The target is a helix-turn-helix domain from Sphingobacterium.

Target sequence: MENNLDLQNKQNDYLSPDIENRILELLKDWEQTNGFIQRDIKLAHLAKALGFNRKYISYVINKNLNKSFPNYINDLRLSFIENMIGEFEPNSKLNLTSLAKLAGFSSYFKFAHYIKKTYDMNPTYYFRRKR

Starting binder: MSKKEKFIKKLKKVLKKYKVKNIFELARKLAKGELTEDEKKEVIKIIQDYQDLSAQGVDLEEVEKEAQQ

The two are predicted to dock like this:
């Protein structure tokens, strides 16, 4: 048990379907607040926001969304960047360093690492294909 | 006045107008489609100017910090 909870880890670590579904609903609501753009967001911050312990949140993200917490956050940040760029004129210049920072990435390097790991591309090429 | 100083002054005015505390919240409003067409033009211009400062090597963390003063 990552989170010091629970006395009855003799059984599996399943959450009841009702609790899983509640957490999924809360995650969807939280995504709408764009809380993921906070640069130093940690699993503990999300857990506090949803009112569940970190183990439950991590479990639902891993099992139901098939993502690690960092990848869950970074996927949301990428979508945020895409939404911003969608509002720009098609020919406008993009500065991906600043746009990544606006979405909560701590540096262009971390943003580029995420894109390379996820899509096997550099960010410039990735966004060229999207415009 | 420098480009950086001009931008900070303009950013402070826009932050007050939209009742948000920083440029990240402006970006949030744009990304969520919470702006009228005229408001979008203003916010896009701010974000483009922010991008231009970054491209010129201006330290964006200093810009963000000074805009909160």
């Amino acid at each position: 048990m990552e989170n010091n909870l629970d006395l009855q880890n003799k059984q599996n670590d399943y959450l009841s379907p009702d609790i899983e579904n509640r957490i999924l609903e809360l995650l969807k609501d939280w995504e709408q607040t764009n809380g993921f753009i906070q640069r130093d967001i940690k699993l503990a911050h999300l857990a506090k926001a949803l009112g569940f312990n970190r183990k439950y949140i991590s479990y639902v993200i891993n099992k139901n969304l098939n993502k690690s917490f960092p990848n869950y956050i970074n996927d949301l940040r990428l979508s945020f960047i895409e939404n911003m760029i969608g509002e720009f004129e098609p020919n406008s210049k993009l500065n991906l360093t600043s746009l990544a920072k606006l979405a909560g990435f701590s540096s262009y390097f971390k943003f580029a690492h995420y894109i390379k790991k996820t899509y096997d591309m550099n960010p410039t090429y990735y966004f060229r294909r999207k415009r | 006045m420098s480009k950086k100083e001009k931008f900070i002054k303009k950013l402070k005015k826009v932050l007050k107008k939209y009742k948000v505390k920083n440029i990240f919240e402006l970006a949030r409003k744009l990304a969520k489609g919470e702006l009228t067409e005229d408001e979008k033009k203003e916010v896009i211009k701010i974000i483009q100017d922010y991008q231009d400062l970054s491209a010129q090597g201006v330290d964006l963390e200093e810009v963000e910090k000074e805009a909160q003063q």

No experiment stands behind what follows: structures and binding outcomes alike are predictions.

## Variant 1

We begin with Glu34Asp/Val58Pro, at binder loop positions that make no steady contact with the target. The predicted outcome is a large loss against the starting design, our current lead. The model cannot place this variant reliably. Contacts don't explain that, though proline may restrict the loop and disturb the neighboring helices.

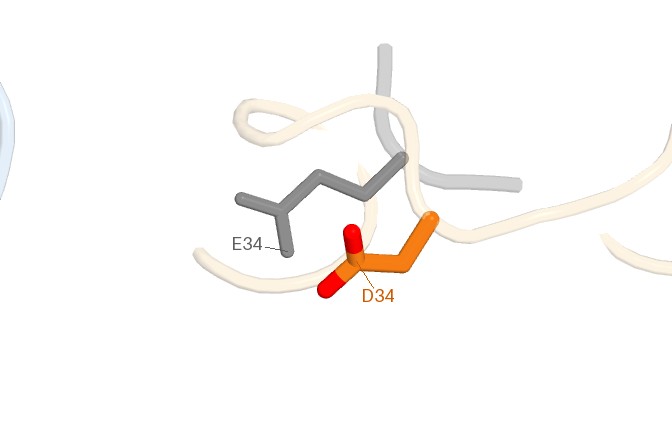
Glu34Asp overlaid on the earlier pose, old side chain gray and new orange; target residues would be blue, but none is close enough. In every panel, a dashed line is a polar contact in that particular model; only those that persist from model to model count as bonds in the text.

## Variant 2

Next is Ala27Glu/Lys40Arg. The binder's Ala27, in helix 2, rests against target Phe80 and Leu102, while its Lys40, in helix 3, forms a salt bridge with target Glu87. With these mutations, predicted binding declines sharply. No dependable pose emerges. Arginine preserves the charge, so we might suspect the glutamate, a charge pushed into a nonpolar patch.

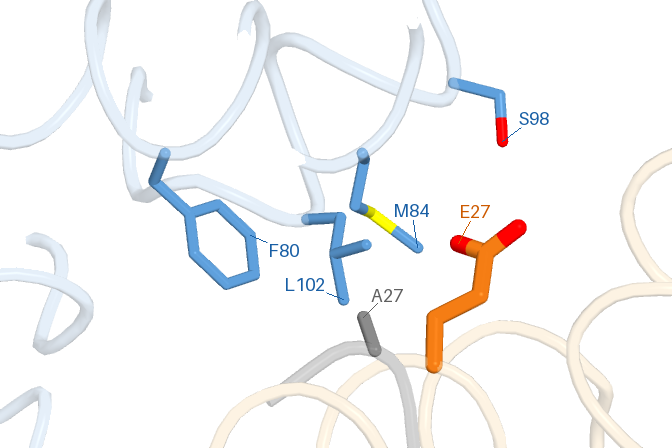
Ala27Glu, with target Phe80, Met84, Ser98 and Leu102.

## Variant 3

Now take Arg28Leu/Ile47Val. The binder's Arg28 lies against target Asn34 and Ile37, and its Ile47 against target Phe88. The pair likely makes a looser binder than the current lead. Its placement is uncertain. Both side chains shorten, so either could lose its reach.

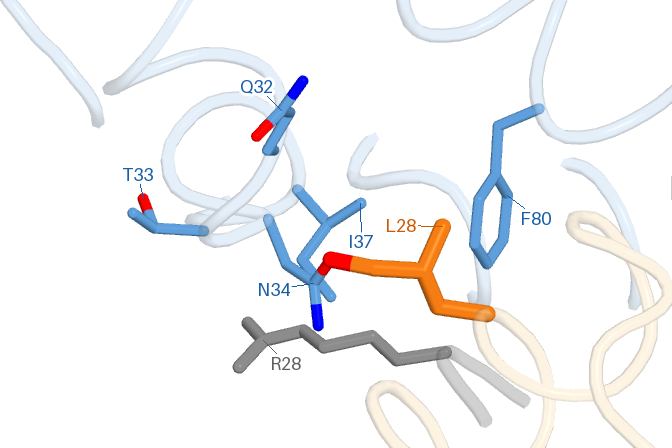
Arg28Leu, with target Asn34, Ile37 and Phe80.

## Variant 4

Ala27Glu/Glu61Thr changes the alanine facing target Phe80 and Leu102, and a helix 4 glutamate paired with target Arg39 and Lys101. This is likely very detrimental to binding. The complex cannot be modelled with confidence. Glutamate at 27 is again suspect, but threonine also removes a complementary charge.

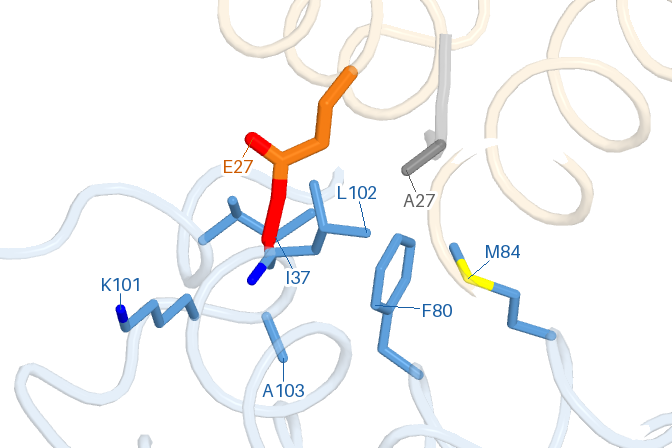
Ala27Glu, with target Phe80, Met84 and Leu102.

## Variant 5

Ala27His/Leu30Asn alters the same alanine and the binder's Leu30, which leans on target Glu87. Versus the current lead, this is probably a much weaker binder. Again the pose is unresolved. Histidine adds bulk and asparagine adds polarity, plausibly spoiling a close nonpolar fit.

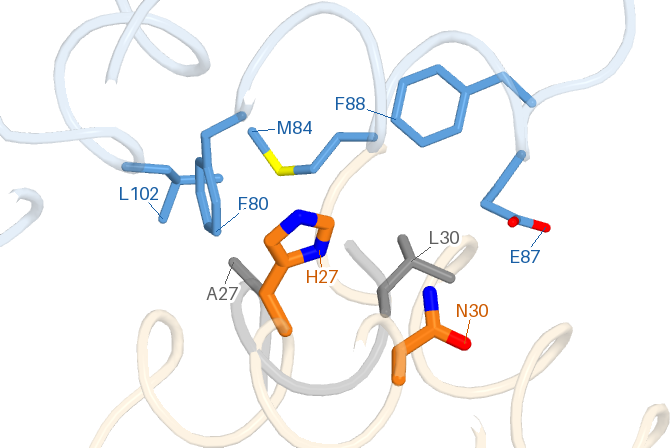
Ala27His/Leu30Asn overlaid on the earlier pose, with target Phe80, Glu87 and Leu102.

## Variant 6

In Ile23Val/Ile44Met, the binder's Ile23 starts against target Leu102, and its Ile44 against target Glu87 and Phe88. The computed outcome is a large loss. We get no trustworthy arrangement. Both replacements are hydrophobic, which suggests that shape matters at one or both sites.

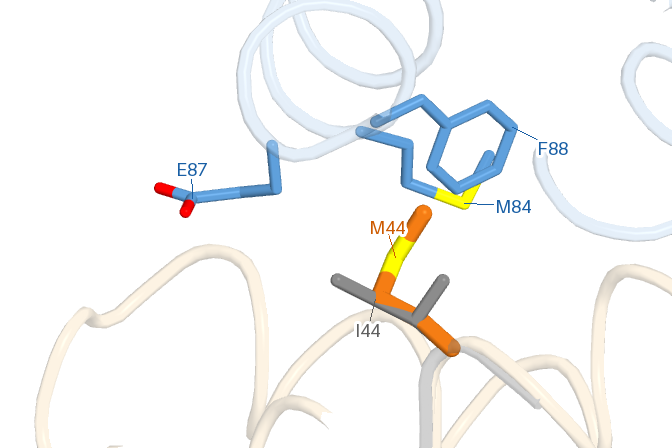
Ile44Met overlaid on the earlier pose, with target Met84, Glu87 and Phe88.

## Variant 7

Consider Phe24Tyr/Lys65Arg. The binder's Phe24 touches target Leu102, while its Lys65 has no steady partner. With this pair, predicted binding improves greatly, and we have a new lead.

Tyr24 keeps the ring against Leu102 and adds a hydrogen bond to target Lys101. The binder's Glu64 gains a salt bridge to that lysine, its Leu60 leaves target Ser98, and Arg65 stays unengaged. Tyrosine's hydroxyl is the plausible explanation, though the mutations are not tested separately.

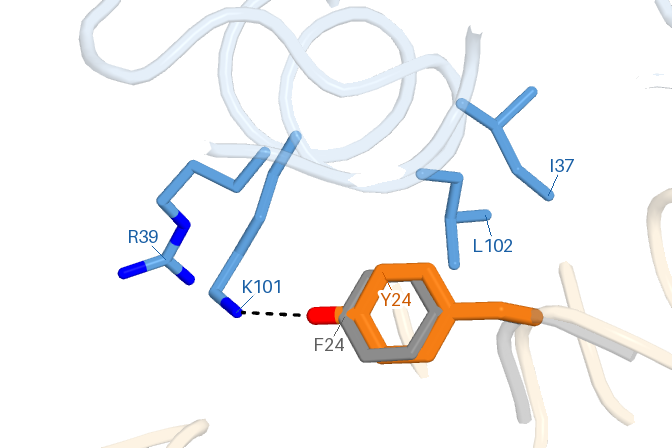
Phe24Tyr, with target Arg39, Lys101 and Leu102.

## Variant 8

Ile44Val trims the binder side chain lying against target Glu87 and Phe88. It likely makes a tighter binder, and we carry it forward. Valine keeps both contacts, and the binder's Ile47 settles against Phe88. Helix 3 may sit a little better, although the contacts say little about why.

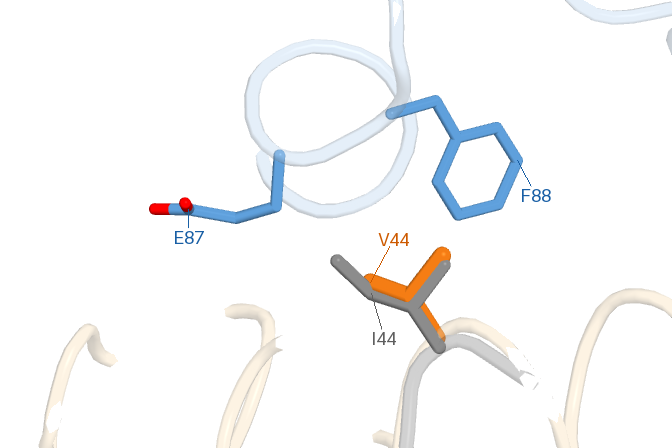
Ile44Val, with target Glu87 and Phe88.

## Variant 9

Ser54Ala removes a helix 3 hydroxyl that hydrogen bonds to target Asn95. This is likely neutral for binding, so the current lead stays. Alanine only grazes target Asn95 and Ser98. The hydrogen bond appears dispensable, perhaps because water can replace it.

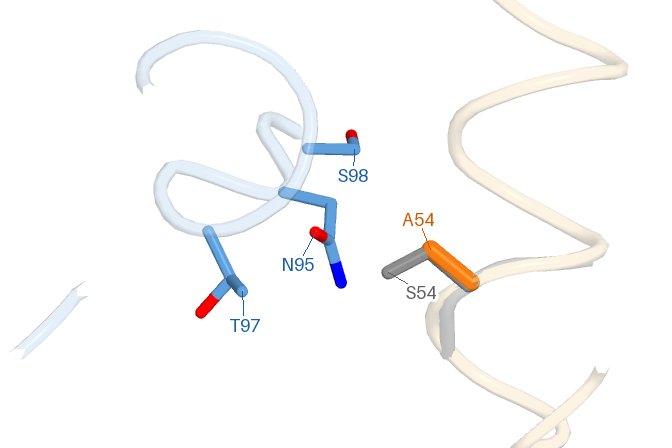
Ser54Ala, with target Asn95, Thr97 and Ser98.

## Variant 10

Ile47Gln replaces the binder's isoleucine beside target Phe88. Versus the current lead, this variant is probably far weaker. The model finds no convincing pose. As a lone mutation, it implicates position 47 directly: a polar amide presumably suits this aromatic surface poorly.

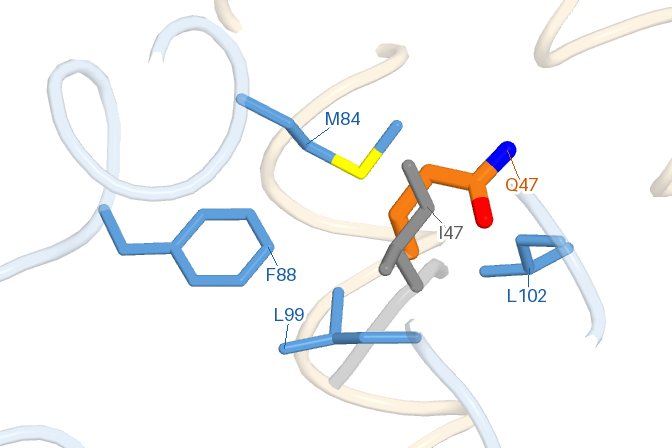
Ile47Gln, with target Met84, Phe88, Leu99 and Leu102.

## Variant 11

Then comes Tyr18Leu/Glu61Asp. Tyr18, in binder helix 1, has no steady target contact; Glu61 forms salt bridges with target Arg39 and Lys101. The predicted outcome is an improvement, and both mutations join the lead.

Asp61 pairs with Lys101 alone, the binder's Leu60 regains target Ser98, and Leu18 stays off the interface. The shorter acid may suit the lysine, or leucine may help the binder's fold; we cannot tell which.

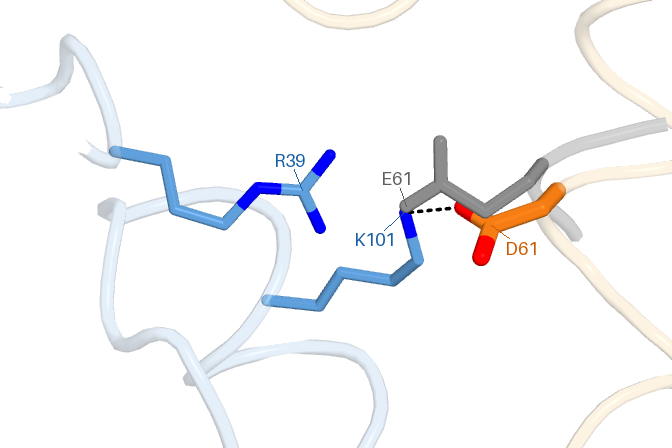
Glu61Asp, with target Arg39 and Lys101.

## Variant 12

In Arg28Gln/Leu60Trp, the binder's Arg28 starts against target Asn34, and its Leu60 against target Ser98 and Lys101. With these changes, modelled binding declines steeply.

Gln28 touches target Asn34, Ile37 and Phe80, but Trp60 finds no steady partner. The binder also loses Tyr24's bond to Lys101, Ala27's contact with Leu102 and Ser54's bond to Asn95, while its Gln51 gains a backbone hydrogen bond with Asn95. Either mutation could be shifting the binder.

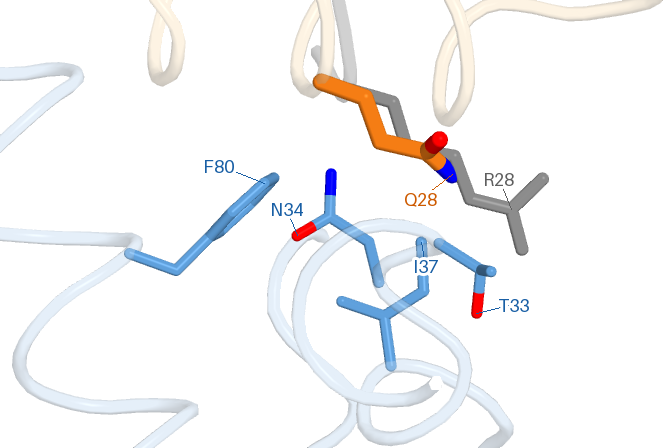
Arg28Gln, with target Asn34, Ile37 and Phe80.

## Variant 13

Glu64Gln neutralizes a helix 4 acid paired with target Lys101. It likely makes a looser binder than the current lead. Gln64 has no steady contact, binder Tyr24 loses its bond to Lys101, and binder Leu60 moves from target Ser98 to Leu102. Since glutamine is nearly glutamate's size, the charge seems to be what holds this arrangement together.

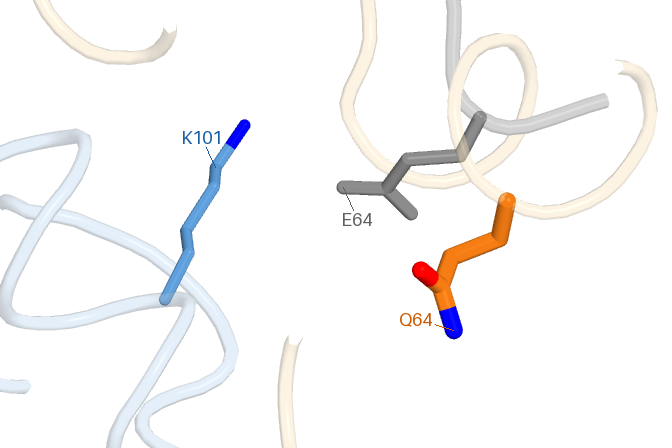
Glu64Gln, with target Lys101.

## Variant 14

Ile23Val/Ser54Glu changes the binder residues touching target Leu102 and hydrogen bonding to target Asn95, respectively. The pair is likely very detrimental to binding.

Glu54 contacts target Thr97 and forms a salt bridge with Lys101, but Val23 hardly reaches Leu102. Binder Tyr24 switches its hydrogen bond to target Arg39, binder Ala27 leaves Leu102, and binder Tyr50 leaves Ser98. Apparently the new salt bridge cannot offset the disrupted packing, whichever mutation causes it.

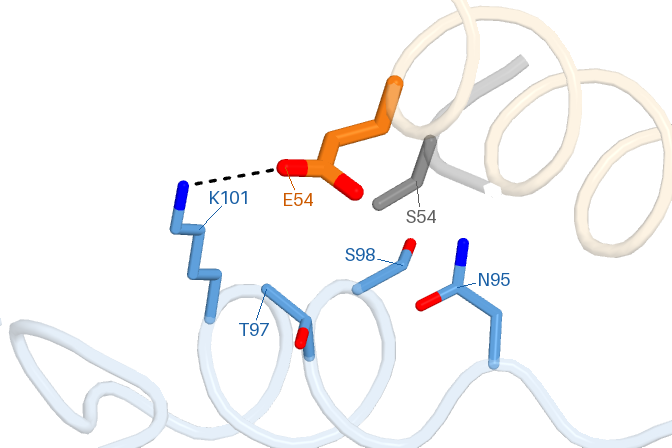
Ser54Glu, with target Asn95, Thr97, Ser98 and Lys101.

## Variant 15

Ile23Asn changes only the binder's isoleucine against target Leu102. Versus the current lead, this is probably a much weaker binder. Asparagine scarcely meets the leucine, and binder Tyr24 and Glu64 both let go of target Lys101. A full-sized hydrophobe here seems to support the neighboring polar bonds, which fits the valine variants too.

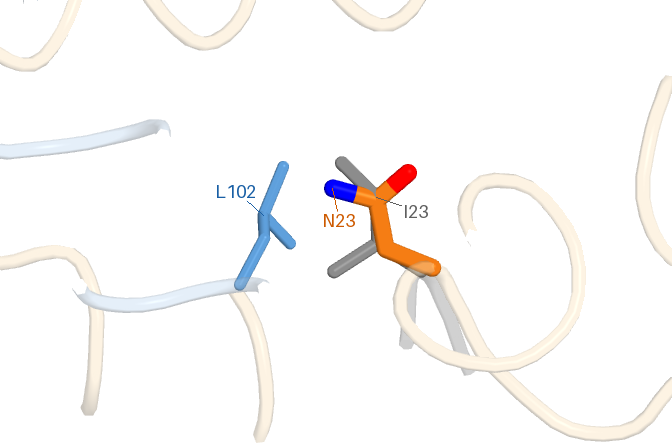
Ile23Asn, with target Leu102.

## Variant 16

For Arg28Gln/Leu30Phe, the binder's Arg28 begins against target Asn34, and its Leu30 against target Met84 and Glu87. The predicted outcome is a large loss.

Gln28 hydrogen bonds to Asn34 and touches target Ile37 and Phe80, while Phe30 adds target Phe88. Yet binder Lys40 and Val44 lose their packing against Glu87. The ring may crowd helix 3, or the missing arginine may matter; extra contacts evidently need not help.

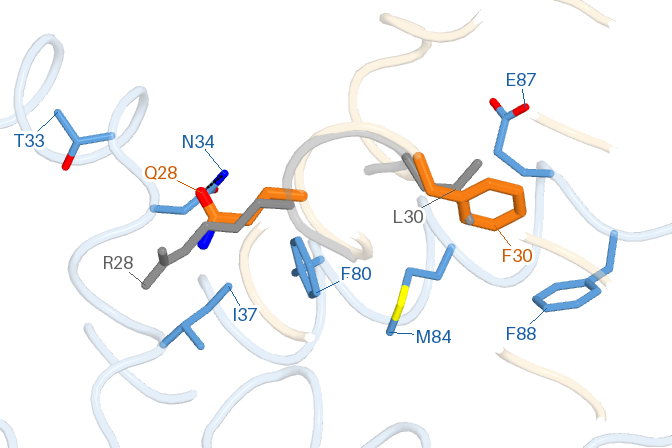
Arg28Gln/Leu30Phe, with target Asn34, Ile37, Met84, Glu87 and Phe88.

## Variant 17

Now Gln51Ala/Glu64Asp. The binder's Gln51 hydrogen bonds to the backbone of target Asn95 and touches target Leu99; its Glu64 pairs with target Lys101. With both shortened, predicted binding declines. Ala51 keeps only a nonbonded contact with Asn95, and Asp64 has no steady partner. Aspartate may be too short despite its charge, but the lost backbone bond could also contribute.

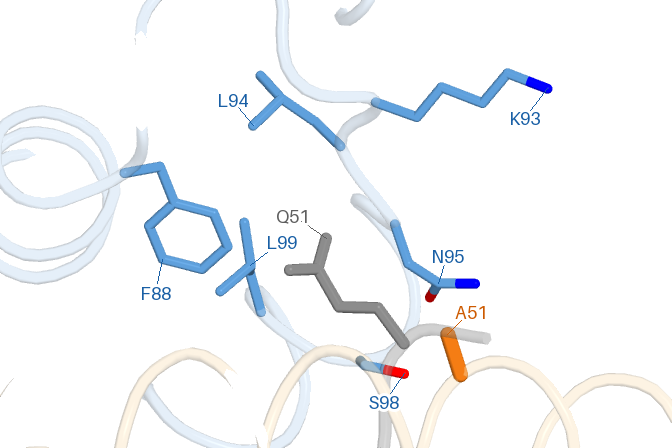
Gln51Ala, with target Asn95, Ser98 and Leu99.

## Variant 18

Val44Leu enlarges the binder residue against target Glu87 and Phe88. It likely makes the binder neither tighter nor looser, so valine stays. Leucine keeps both contacts. Binder Ala31 and Ile47 gain target Asn83 and Leu102, respectively, while binder Ala27 and Leu30 lose Leu102 and Met84. These trades may cancel, and size alone evidently does not govern position 44.

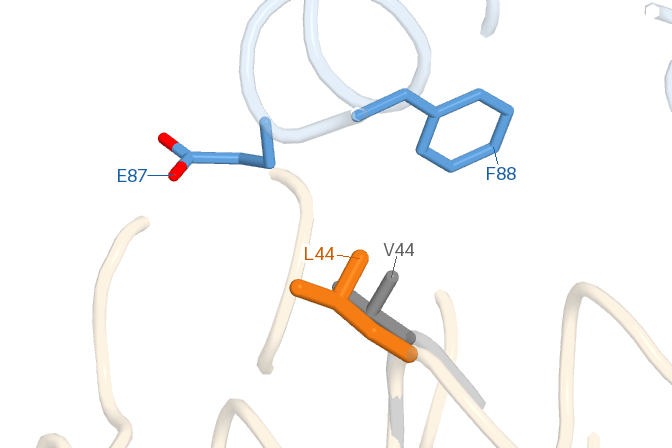
Val44Leu, with target Glu87 and Phe88.

## Variant 19

Gln51Arg replaces the binder's glutamine that touches target Leu99 and bonds to the backbone of target Asn95. It is likely very detrimental to binding. No reliable pose is found. A long, charged side chain may not fit where the neutral amide tucks against the target's loop.

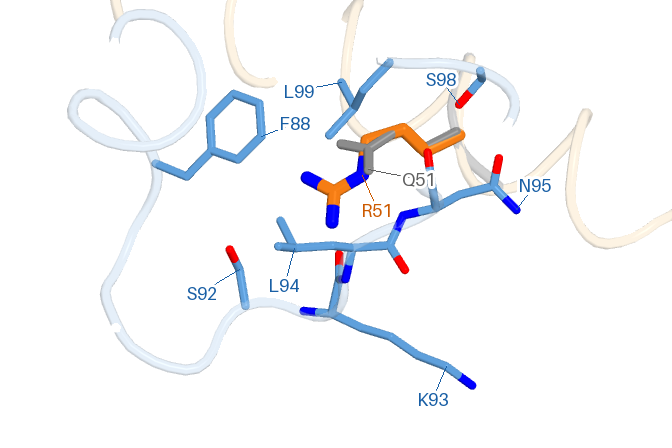
Gln51Arg overlaid on the earlier pose, with target Lys93, Asn95 and Leu99.

## What the predictions favor

The best design is variant 11, carrying Tyr18Leu/Phe24Tyr/Ile44Val/Glu61Asp/Lys65Arg. Its interface is modelled confidently, and it is predicted to bind far better than the start.

Final binder: MSKKEKFIKKLKKVLKKLKVKNIYELARKLAKGELTEDEKKEVVKIIQDYQDLSAQGVDLDEVEREAQQ

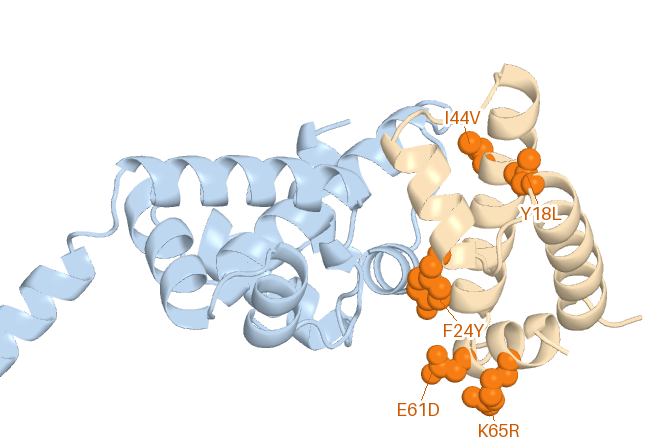
The final complex, target pale blue and binder pale orange, with side chains that differ from the start as orange spheres.

The predictions favor close nonpolar packing over target Phe80, Met84, Phe88 and Leu102. On the binder, that means isoleucine at 23 and 47, and valine or leucine at 44. Alanine at 27 and leucine at 30 also look worth keeping, although they change only in pairs.

Around that core, target Lys101 is best met by binder Tyr24, Asp61 and Glu64, with Leu60 alongside. Binder Gln51 suits the backbone of target Asn95, and binder Lys40 complements target Glu87. Position 54 accepts serine or alanine.

Avoid polar residues at binder positions 23 and 47, arginine at 51, and neutralizing 64. Be wary of bulk or charge at 27, larger rings at 30 and 60, and replacing Arg28. Above all, the predictions disfavor gaining new contacts at the expense of the packing on target Leu102 and the bonds to its neighbor Lys101.